# Designing a minibinder against RecX

A phenylalanine on a helix rich in arginine and lysine is the most distinctive residue of this site on the regulatory protein RecX from Cryptobacteroides. Structures and outcomes here are computed, not measured: each change in binding is a model's estimate of how well that variant fits its target.

Target: MKRETAYLRILDRMRMLCSRREYCSSDIRGKIMASLAKSCPDIPENEIESMAAGAMSVLIADKYVDDSRYAAAYARDKSSISGWGPLKIRRALALKGLGRETIEEALAAADTEAASARMEKVLGTKLRSLISAGNNYRQKPETEGKSAEFAIRMKMLRFAASRGYGYEEAASVIERLMSEL

Starting design: MTPRERRELIASLRNYMRAYIREVARSEPFNREEYRRNARFAIREFEETLDELGVDDPRLRRRLLRRMRRRLGL

This is the structural model for those sequences.
């Protein structure tokens, strides 16, 4: 297959993909390079990279790919629906090759109220799970209750850390949730 | 990871470490044996936290765990 024909076909395919959902530039560049290597196995890698750069320029100019738009949608979805804290979101976006300013703008623009509400639901569900496993420390003698409370509080803090929640925000919610038991 | 991102991660980990240490004290252990049991439990939970946050640098992990053991008197 002639490389110009493969390039145009691949470009049209990327346009179709980007019309259906958001992709970051690193995702699309990877797809273009893989498709070119498969369609044109005799082309040197440096030339494949050059062709991919050209395709990316077209997709960006035509607004099919926009890393700021991608990052904003990603941060909003992960914080408000998936229940990820900003540390986890920041790491995930950095791994996708997005720059620091783009990531911080996306995190700043995310719906803070929706993210806080989701965090409280996530932490509350985890606490109820730990308590329903027969570990309600308020129903135990004081010595056993303090030991069980210690274990539950430690597990809640670890869970919050694993979700990438900020310590101060998560700790405040955990303290309140546990005080209401 | 940029130097700023590394500093922010380490700061967050130190905040969580301090919280774990405080919870050992809040458990009001009856004796030294219970204290050491709670302290060892807290260290295991912090190790899990490092794993879940993707902290796989052996030097950083060892430094953080040494600091935690020192603060707990182990």
């Amino acid at each position: 297959m002639k490389r110009e024909t493969a390039y145009l076909r691949i470009l049209d395919r990327m346009r179709m993909l980007c019309s259906r959902r958001e992709y970051c530039s690193s995702d699309i560049r990877g797809k273009i390079m893989a498709s070119l290597a498969k369609s044109c196995p005799d082309i040197p890698e440096n030339e494949i990279e050059s062709m991919a750069a050209g395709a990316m320029s077209v997709l960006i100019a035509d607004k099919y790919v926009d890393d700021s738009r991608y990052a904003a949608a990603y941060a909003r979805d992960k914080s408000s629906i998936s229940g990820w804290g900003p540390l986890k979101i920041r790491r995930a976006l950095a791994l996708k090759g997005l720059g620091r300013e783009t990531i911080e703008e996306a995190l700043a623009a995310a719906d803070t109220e929706a993210a806080s509400a989701r965090m409280e639901k996530v932490l509350g569900t985890k606490l109820r799970s730990l308590i329903s496993a027969g570990n309600n420390y308020r129903q135990k003698p004081e010595t056993e209750g303090k030991s069980a409370e210690f274990a539950i509080r430690m597990k809640m803090l670890r869970f919050a850390a694993s979700r990438g929640y900020g310590y101060e925000e998560a700790a405040s919610v955990i303290e309140r949730l546990m005080s209401e038991l | 990871m940029t130097p700023r991102e590394r500093r922010e991660l380490i700061a967050s980990l130190r905040n969580y470490m301090r919280a774990y240490i405080r919870e050992v004290a809040r458990s009001e252990p009856f004796n030294r044996e219970e204290y050491r049991r709670n302290a060892r439990f807290a260290i295991r939970e912090f190790e899990e936290t490092l794993d879940e946050l993707g902290v796989d640098d052996p030097r950083l992990r060892r430094r953080l765990l040494r600091r935690m053991r020192r603060r707990l008197g182990l």

That phenylalanine is F150. The 74-residue binder meets the site mainly through its first and second helices. Every swap is in the binder, and residues numbered 87 or higher belong to the target.

## 1. Position 53

The first design swaps L to Y at position 53, in helix 2, where leucine only grazes R91 and A161. This is predicted to be harmless. Tyrosine packs against L87 and A161 and hydrogen-bonds to A161's backbone, but the added contact brings no evident benefit, and leucine stays.

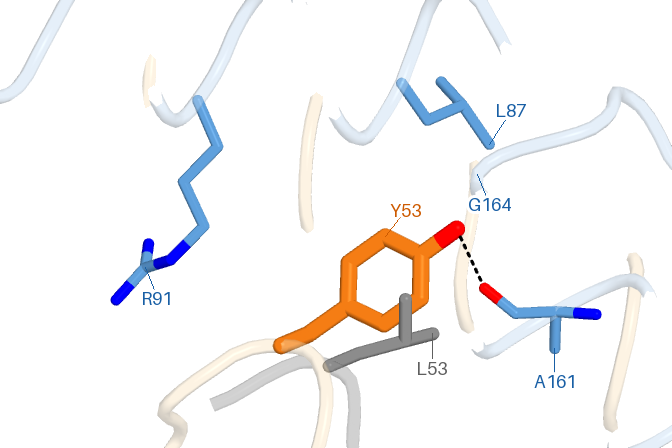
L to Y at position 53 near L87, R91, A161 and G164, with the old side chain gray, the new one orange and target residues blue. Dashes in these pictures mark polar contacts in a single prediction; the discussion ignores those that don't recur across predictions.

## 2. Positions 16, 38 and 42

The swaps are Y to R at position 16, N to Y at 38 and A to I at 42. Y16, in helix 1, lies against L157, A161 and Y167 and hydrogen-bonds to Y165's backbone. In helix 2, N38 touches F150 and A42 brushes M154.

The model finds this design far less likely to bind and cannot place it reliably. Putting a charge into a largely nonpolar patch at 16 is a plausible cause, though not an isolated one. The starting design stands.

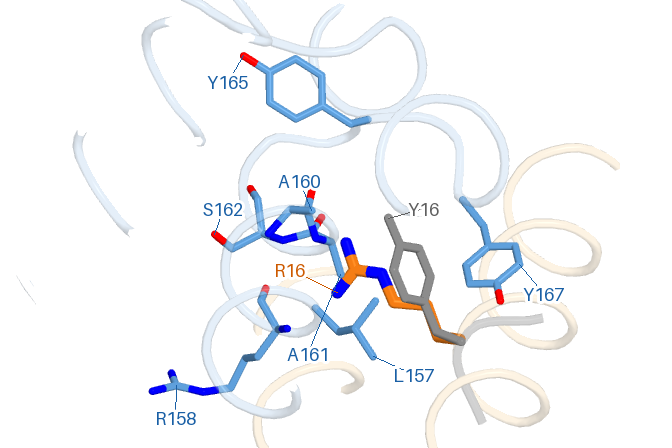
Y to R at position 16 near L157, A161 and Y167, with the variant laid onto the earlier pose.

## 3. Position 52

Next comes E to D at position 52, where helix 2's glutamate leans on R158 and S162 and forms a salt bridge with R158. The modelled interface improves, making this the best design so far. Aspartate keeps the bridge and the S162 contact, perhaps with less flexibility to give up on binding.

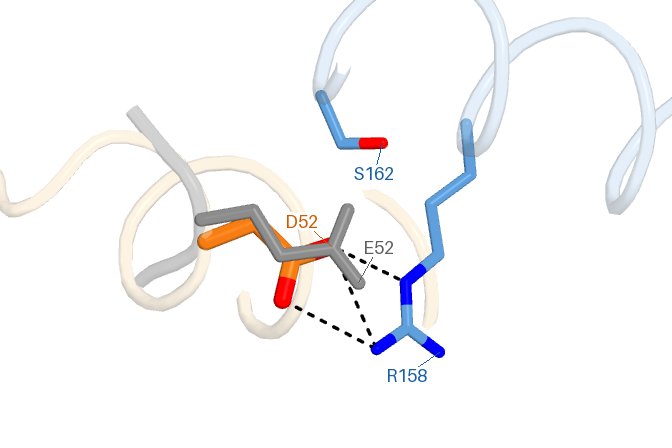
E to D at position 52 beside R158 and S162.

## 4. Position 20

This design swaps Y to M at position 20, in helix 1. Tyrosine packs against M154 and L157 and hydrogen-bonds to R158's backbone. The variant is predicted to bind more tightly and is carried forward. Methionine gives up the hydrogen bond but rests against all three residues, suggesting that a pliable nonpolar chain fits better than the ring.

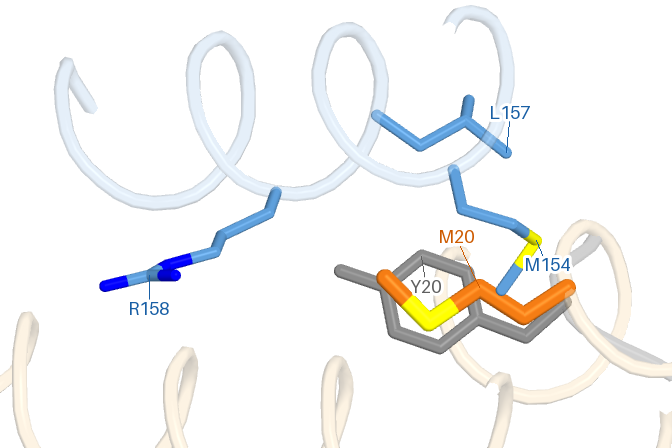
Y to M at position 20 among M154, L157 and R158.

## 5. Positions 19, 20 and 48

The swaps are A to T at position 19, M to V at 20 and E to T at 48. A19 contacts L157 and Y167, M20 sits among M154, L157 and R158, and helix 2's E48 pairs with R158.

Together they are predicted to be harmful and are dropped. T19 loses Y167, V20 scarcely reaches the target, and T48 cannot form the salt bridge. Y16 also loses its hydrogen bond, so the blame is hard to assign.

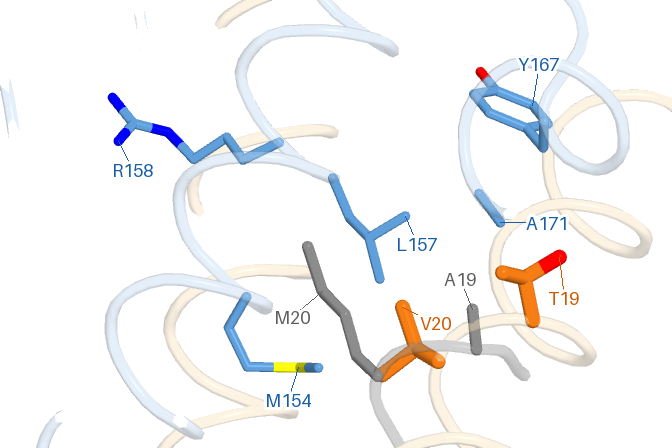
A to T at position 19 and M to V at 20 near M154, L157 and Y167.

## 6. Positions 12, 38 and 45

Here the swaps are S to A at position 12, N to Y at 38 and E to Q at 45. S12, in helix 1, skims L87, and N38 touches F150. E45, in helix 2, packs against M154 and bridges to K155 and R158.

Predicted binding holds level, and the design is set aside. Y38 adds contact with S147, while Q45 keeps only M154. The lost bridges may be dispensable, or offset by the ring.

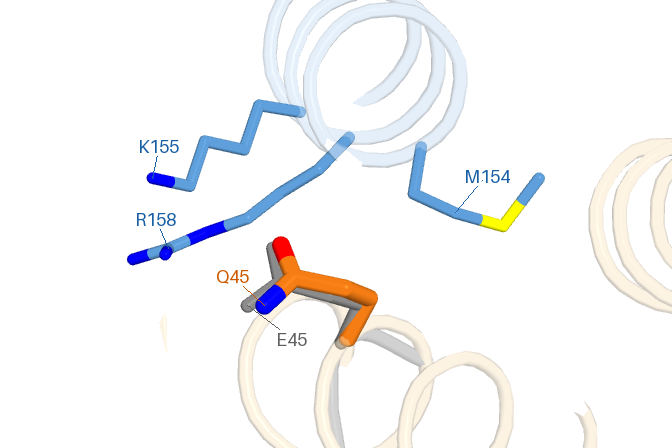
E to Q at position 45 near M154, K155 and R158.

## 7. Positions 8, 42 and 48

This design swaps E to S at position 8, A to L at 42 and E to F at 48. Helix 1's E8 pairs with R90, E48 pairs with R158, and A42 brushes M154.

The modelled interface deteriorates sharply, and nothing is kept. Both salt bridges vanish, and L42 gains no real contact. Removing acids from beside a basic surface may contribute, but no swap is isolated.

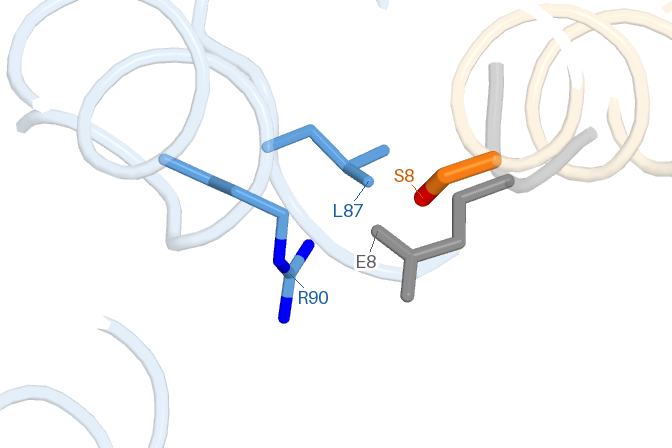
E to S at position 8 near L87 and R90.

## 8. Positions 4, 20 and 23

The swaps, all in helix 1, are R to I at position 4, M to H at 20 and E to Q at 23. R4 lies against the like-charged R100, M20 against M154, L157 and R158, and E23 against F150, R153 and M154.

Binding is predicted to weaken, so the design is dropped. I4 and Q23 keep their neighbors, while H20 loses R158 and E45's bridge to R158 disappears. A polar ring may suit position 20 poorly.

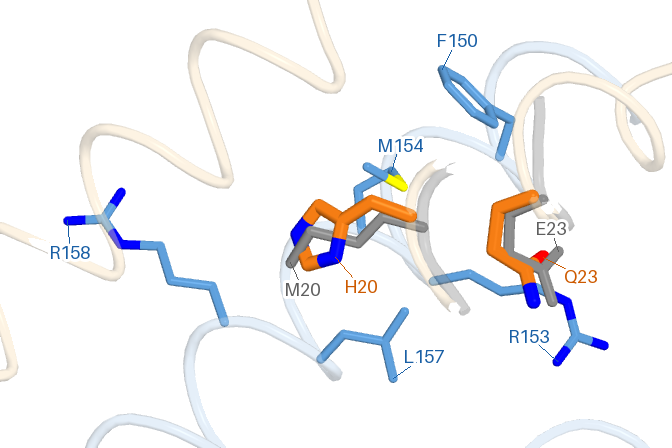
E to Q at position 23 and M to H at 20 near F150, M154 and L157.

## 9. Positions 12, 23 and 45

Next are S to H at position 12, E to L at 23 and E to Q at 45. S12 hardly reaches L87, E23 lies across F150, R153 and M154, and E45 bridges to K155 and R158.

The set is predicted to stabilize the complex and becomes the best design so far. H12 packs against L87, A161 and G164 and hydrogen-bonds to A161's backbone. L23 offers the glutamate's former neighbors a nonpolar surface. Either could outweigh the bridges Q45 gives up.

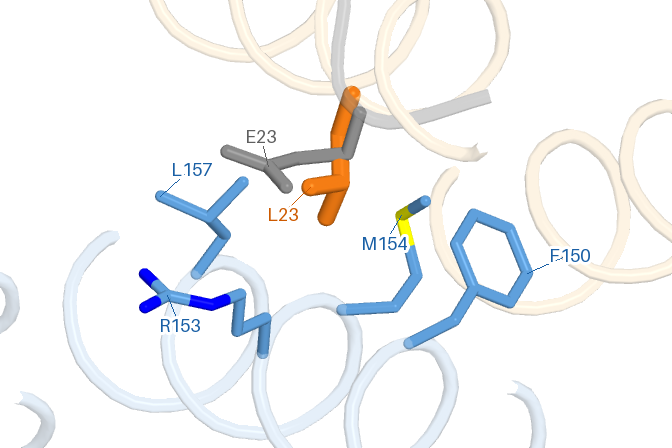
E to L at position 23 against F150, R153 and M154.

## 10. Positions 30, 38 and 48

The swaps are F to M at position 30, N to E at 38 and E to R at 48. F30, in a loop, has no lasting target contact, N38 touches F150, and E48 pairs with R158.

By the model, binding is about as likely as before, and the swaps are not adopted. R48 still packs against R158 despite their like charges, suggesting that this bridge is not essential.

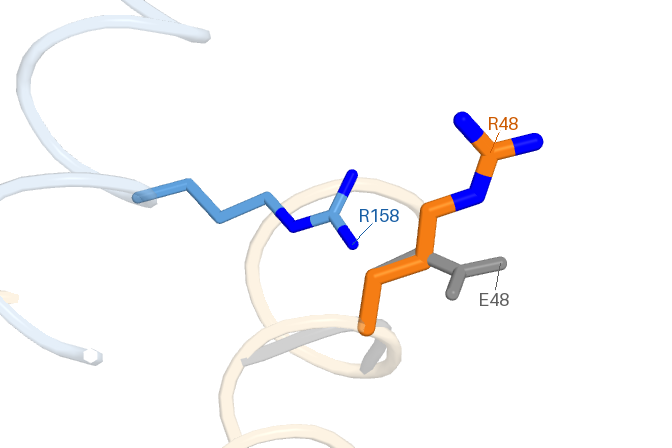
E to R at position 48 beside R158.

## 11. Position 53

L to Y at position 53 returns, now with H12 present. Leucine touches S162 and hydrogen-bonds to R91 through its own backbone. The swap is predicted to destabilize the complex and is discarded. Y53 reaches L87, A161 and G164, which H12 also contacts. Competition for that space could explain why the same swap appears harmless in design 1.

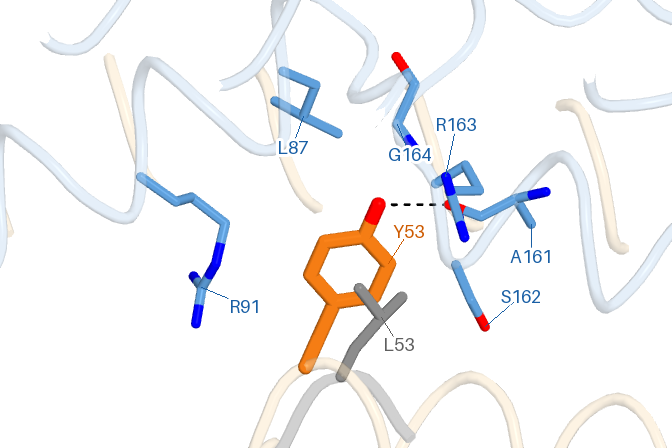
L to Y at position 53 among L87, R91, A161 and G164.

## 12. Positions 9, 20 and 23

This design swaps L to F at position 9, M to K at 20 and L to M at 23, all in helix 1. L9 rests on R91, while M20 and L23 together cover F150, R153, M154, L157 and R158.

It is predicted to bind much more weakly and is dropped. F9 adds L87, but K20 loses L157 and R158, and M23 loses F150. A positive charge in a nonpolar patch bordered by arginines is a likely contributor.

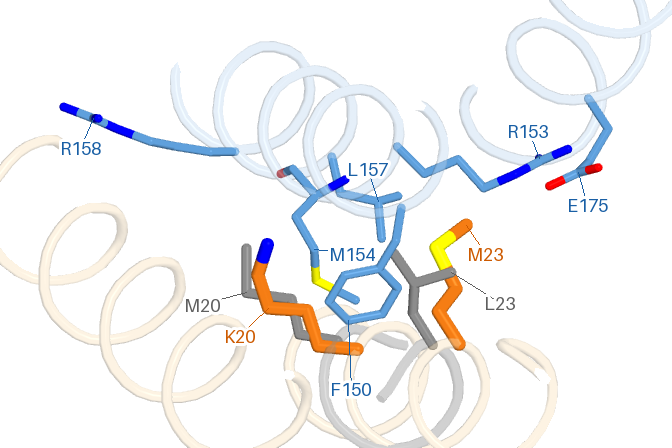
L to M at position 23 and M to K at 20 near F150, M154 and R158.

## 13. Position 53

The swap is L to V at position 53, replacing the side chain that touches S162. The modelled interface is about as good, and leucine stays. Valine loses S162 but retains the backbone bond to R91, so the S162 contact seems expendable.

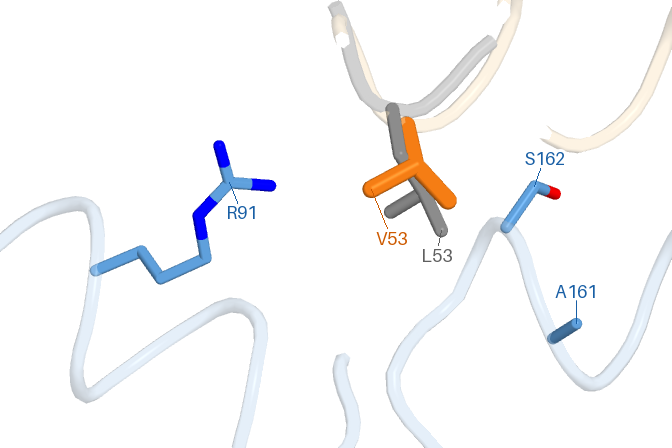
L to V at position 53 near R91, A161 and S162.

## 14. Position 20

M to V at position 20 now comes alone, removing the chain that spans M154, L157 and R158. It is predicted to be harmless but is not adopted. Valine touches only M154, so nonpolar character may matter more than reach. This also points to the other swaps, or the combination, in design 5.

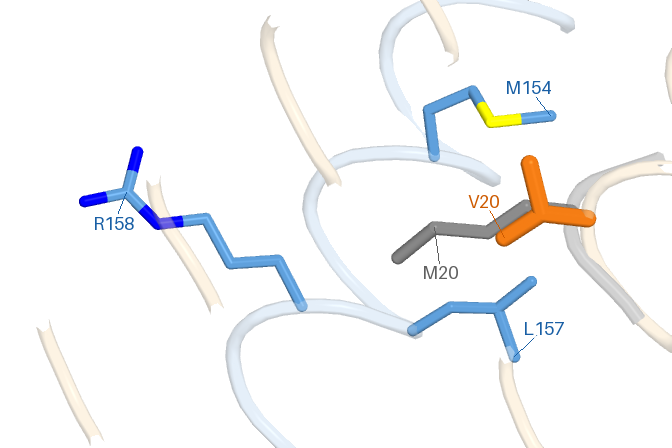
M to V at position 20 near M154, L157 and R158.

## 15. Position 53

This design swaps L to A at position 53, beside R91 and S162. The model rates it less likely to bind, and leucine remains. Alanine keeps the same backbone bond as valine, so the contacts do not explain their difference. Some nonpolar bulk may be needed to support the binder's own packing.

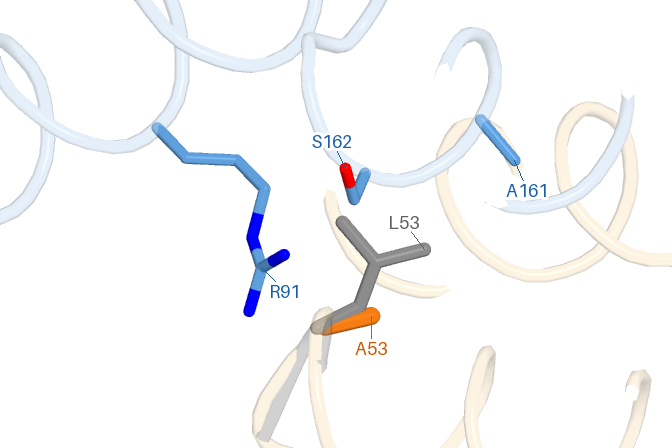
L to A at position 53 near R91, A161 and S162.

## 16. Positions 4, 28 and 38

The swaps are R to E at position 4, E to G at 28 and N to F at 38. R4 faces R100, the loop residue E28 grazes K146, and N38 touches F150.

Predicted binding changes little, and the design is set aside. E4 forms a salt bridge with R100, and F38 spreads over K146, S147 and F150. Added loop flexibility from glycine might cancel those gains.

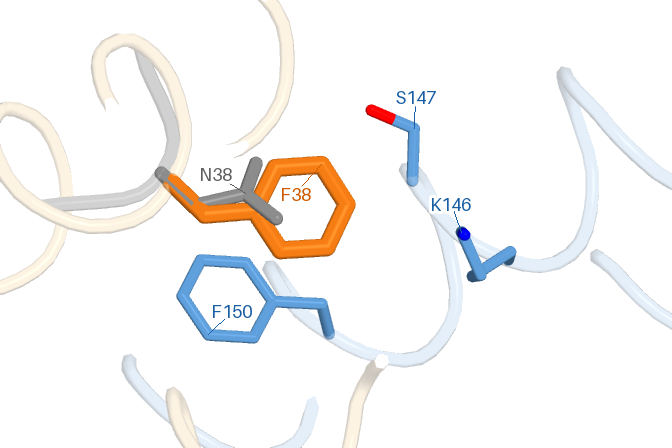
N to F at position 38 beside K146, S147 and F150.

## 17. Positions 4, 8 and 38

Here the swaps are R to E at position 4, E to D at 8 and N to F at 38. R4 faces R100 and N38 touches F150, while E8 pairs with R90 but sits near the like-charged E104.

The combination is predicted to be helpful and becomes the best design so far. D8 bridges to both R90 and R100 and avoids E104, E4 rests against R100, and F38 covers S147 and F150. The edge over design 16 could come from gaining D8, keeping E28, or both.

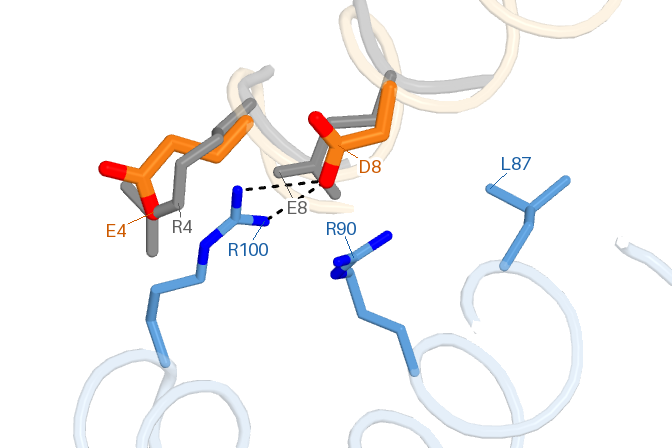
E to D at position 8 and R to E at 4 near R90 and R100.

## 18. Position 27

The swap is S to T at position 27, where helix 1's serine touches F150. The modelled interface neither improves nor deteriorates, so serine stays. Threonine also reaches K146, apparently too peripheral a contact to matter.

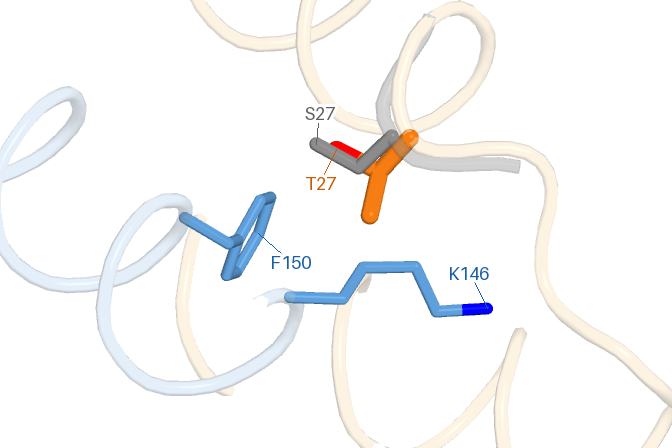
S to T at position 27 beside K146 and F150.

## What this target wants

Design 17 is the best overall, carrying the swaps from designs 3, 4, 9 and 17. Its interface is confidently modelled, and it is predicted to bind far more tightly than the starting design.

Final design: MTPEERRDLIAHLRNYMRAMIRLVARSEPFNREEYRRFARFAIRQFEETLDDLGVDDPRLRRRLLRRMRRRLGL

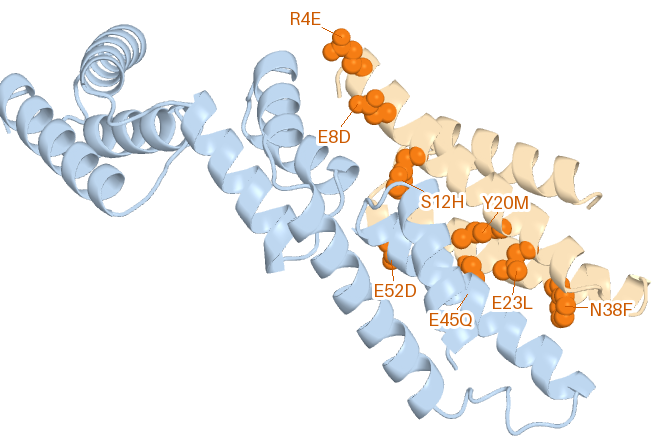
The final complex, with the target pale blue, the binder pale orange and side chains that differ from the start as orange spheres.

The predictions favor nonpolar cover over the target's F150, M154 and L157: methionine or valine at binder position 20, leucine at 23, and the rings of F38 and F41. Y16 and A19 extend that cover to Y167, while H12 fills the space by L87 and A161. The support for H12, L23 and F38 comes only from combined swaps, and F41 is never varied.

Around this core, the model favors aspartate at 52 for R158 and, with less certainty, at 8 for R90 and R100. The salt bridges from 45 and 48 appear optional. Position 53 suits a medium nonpolar side chain such as leucine or valine.

The predictions argue against alanine at 53, or tyrosine there alongside H12. Arginine at 16, lysine or histidine at 20, and serine at 8 each appear only in combinations predicted to be harmful, so they warrant caution too.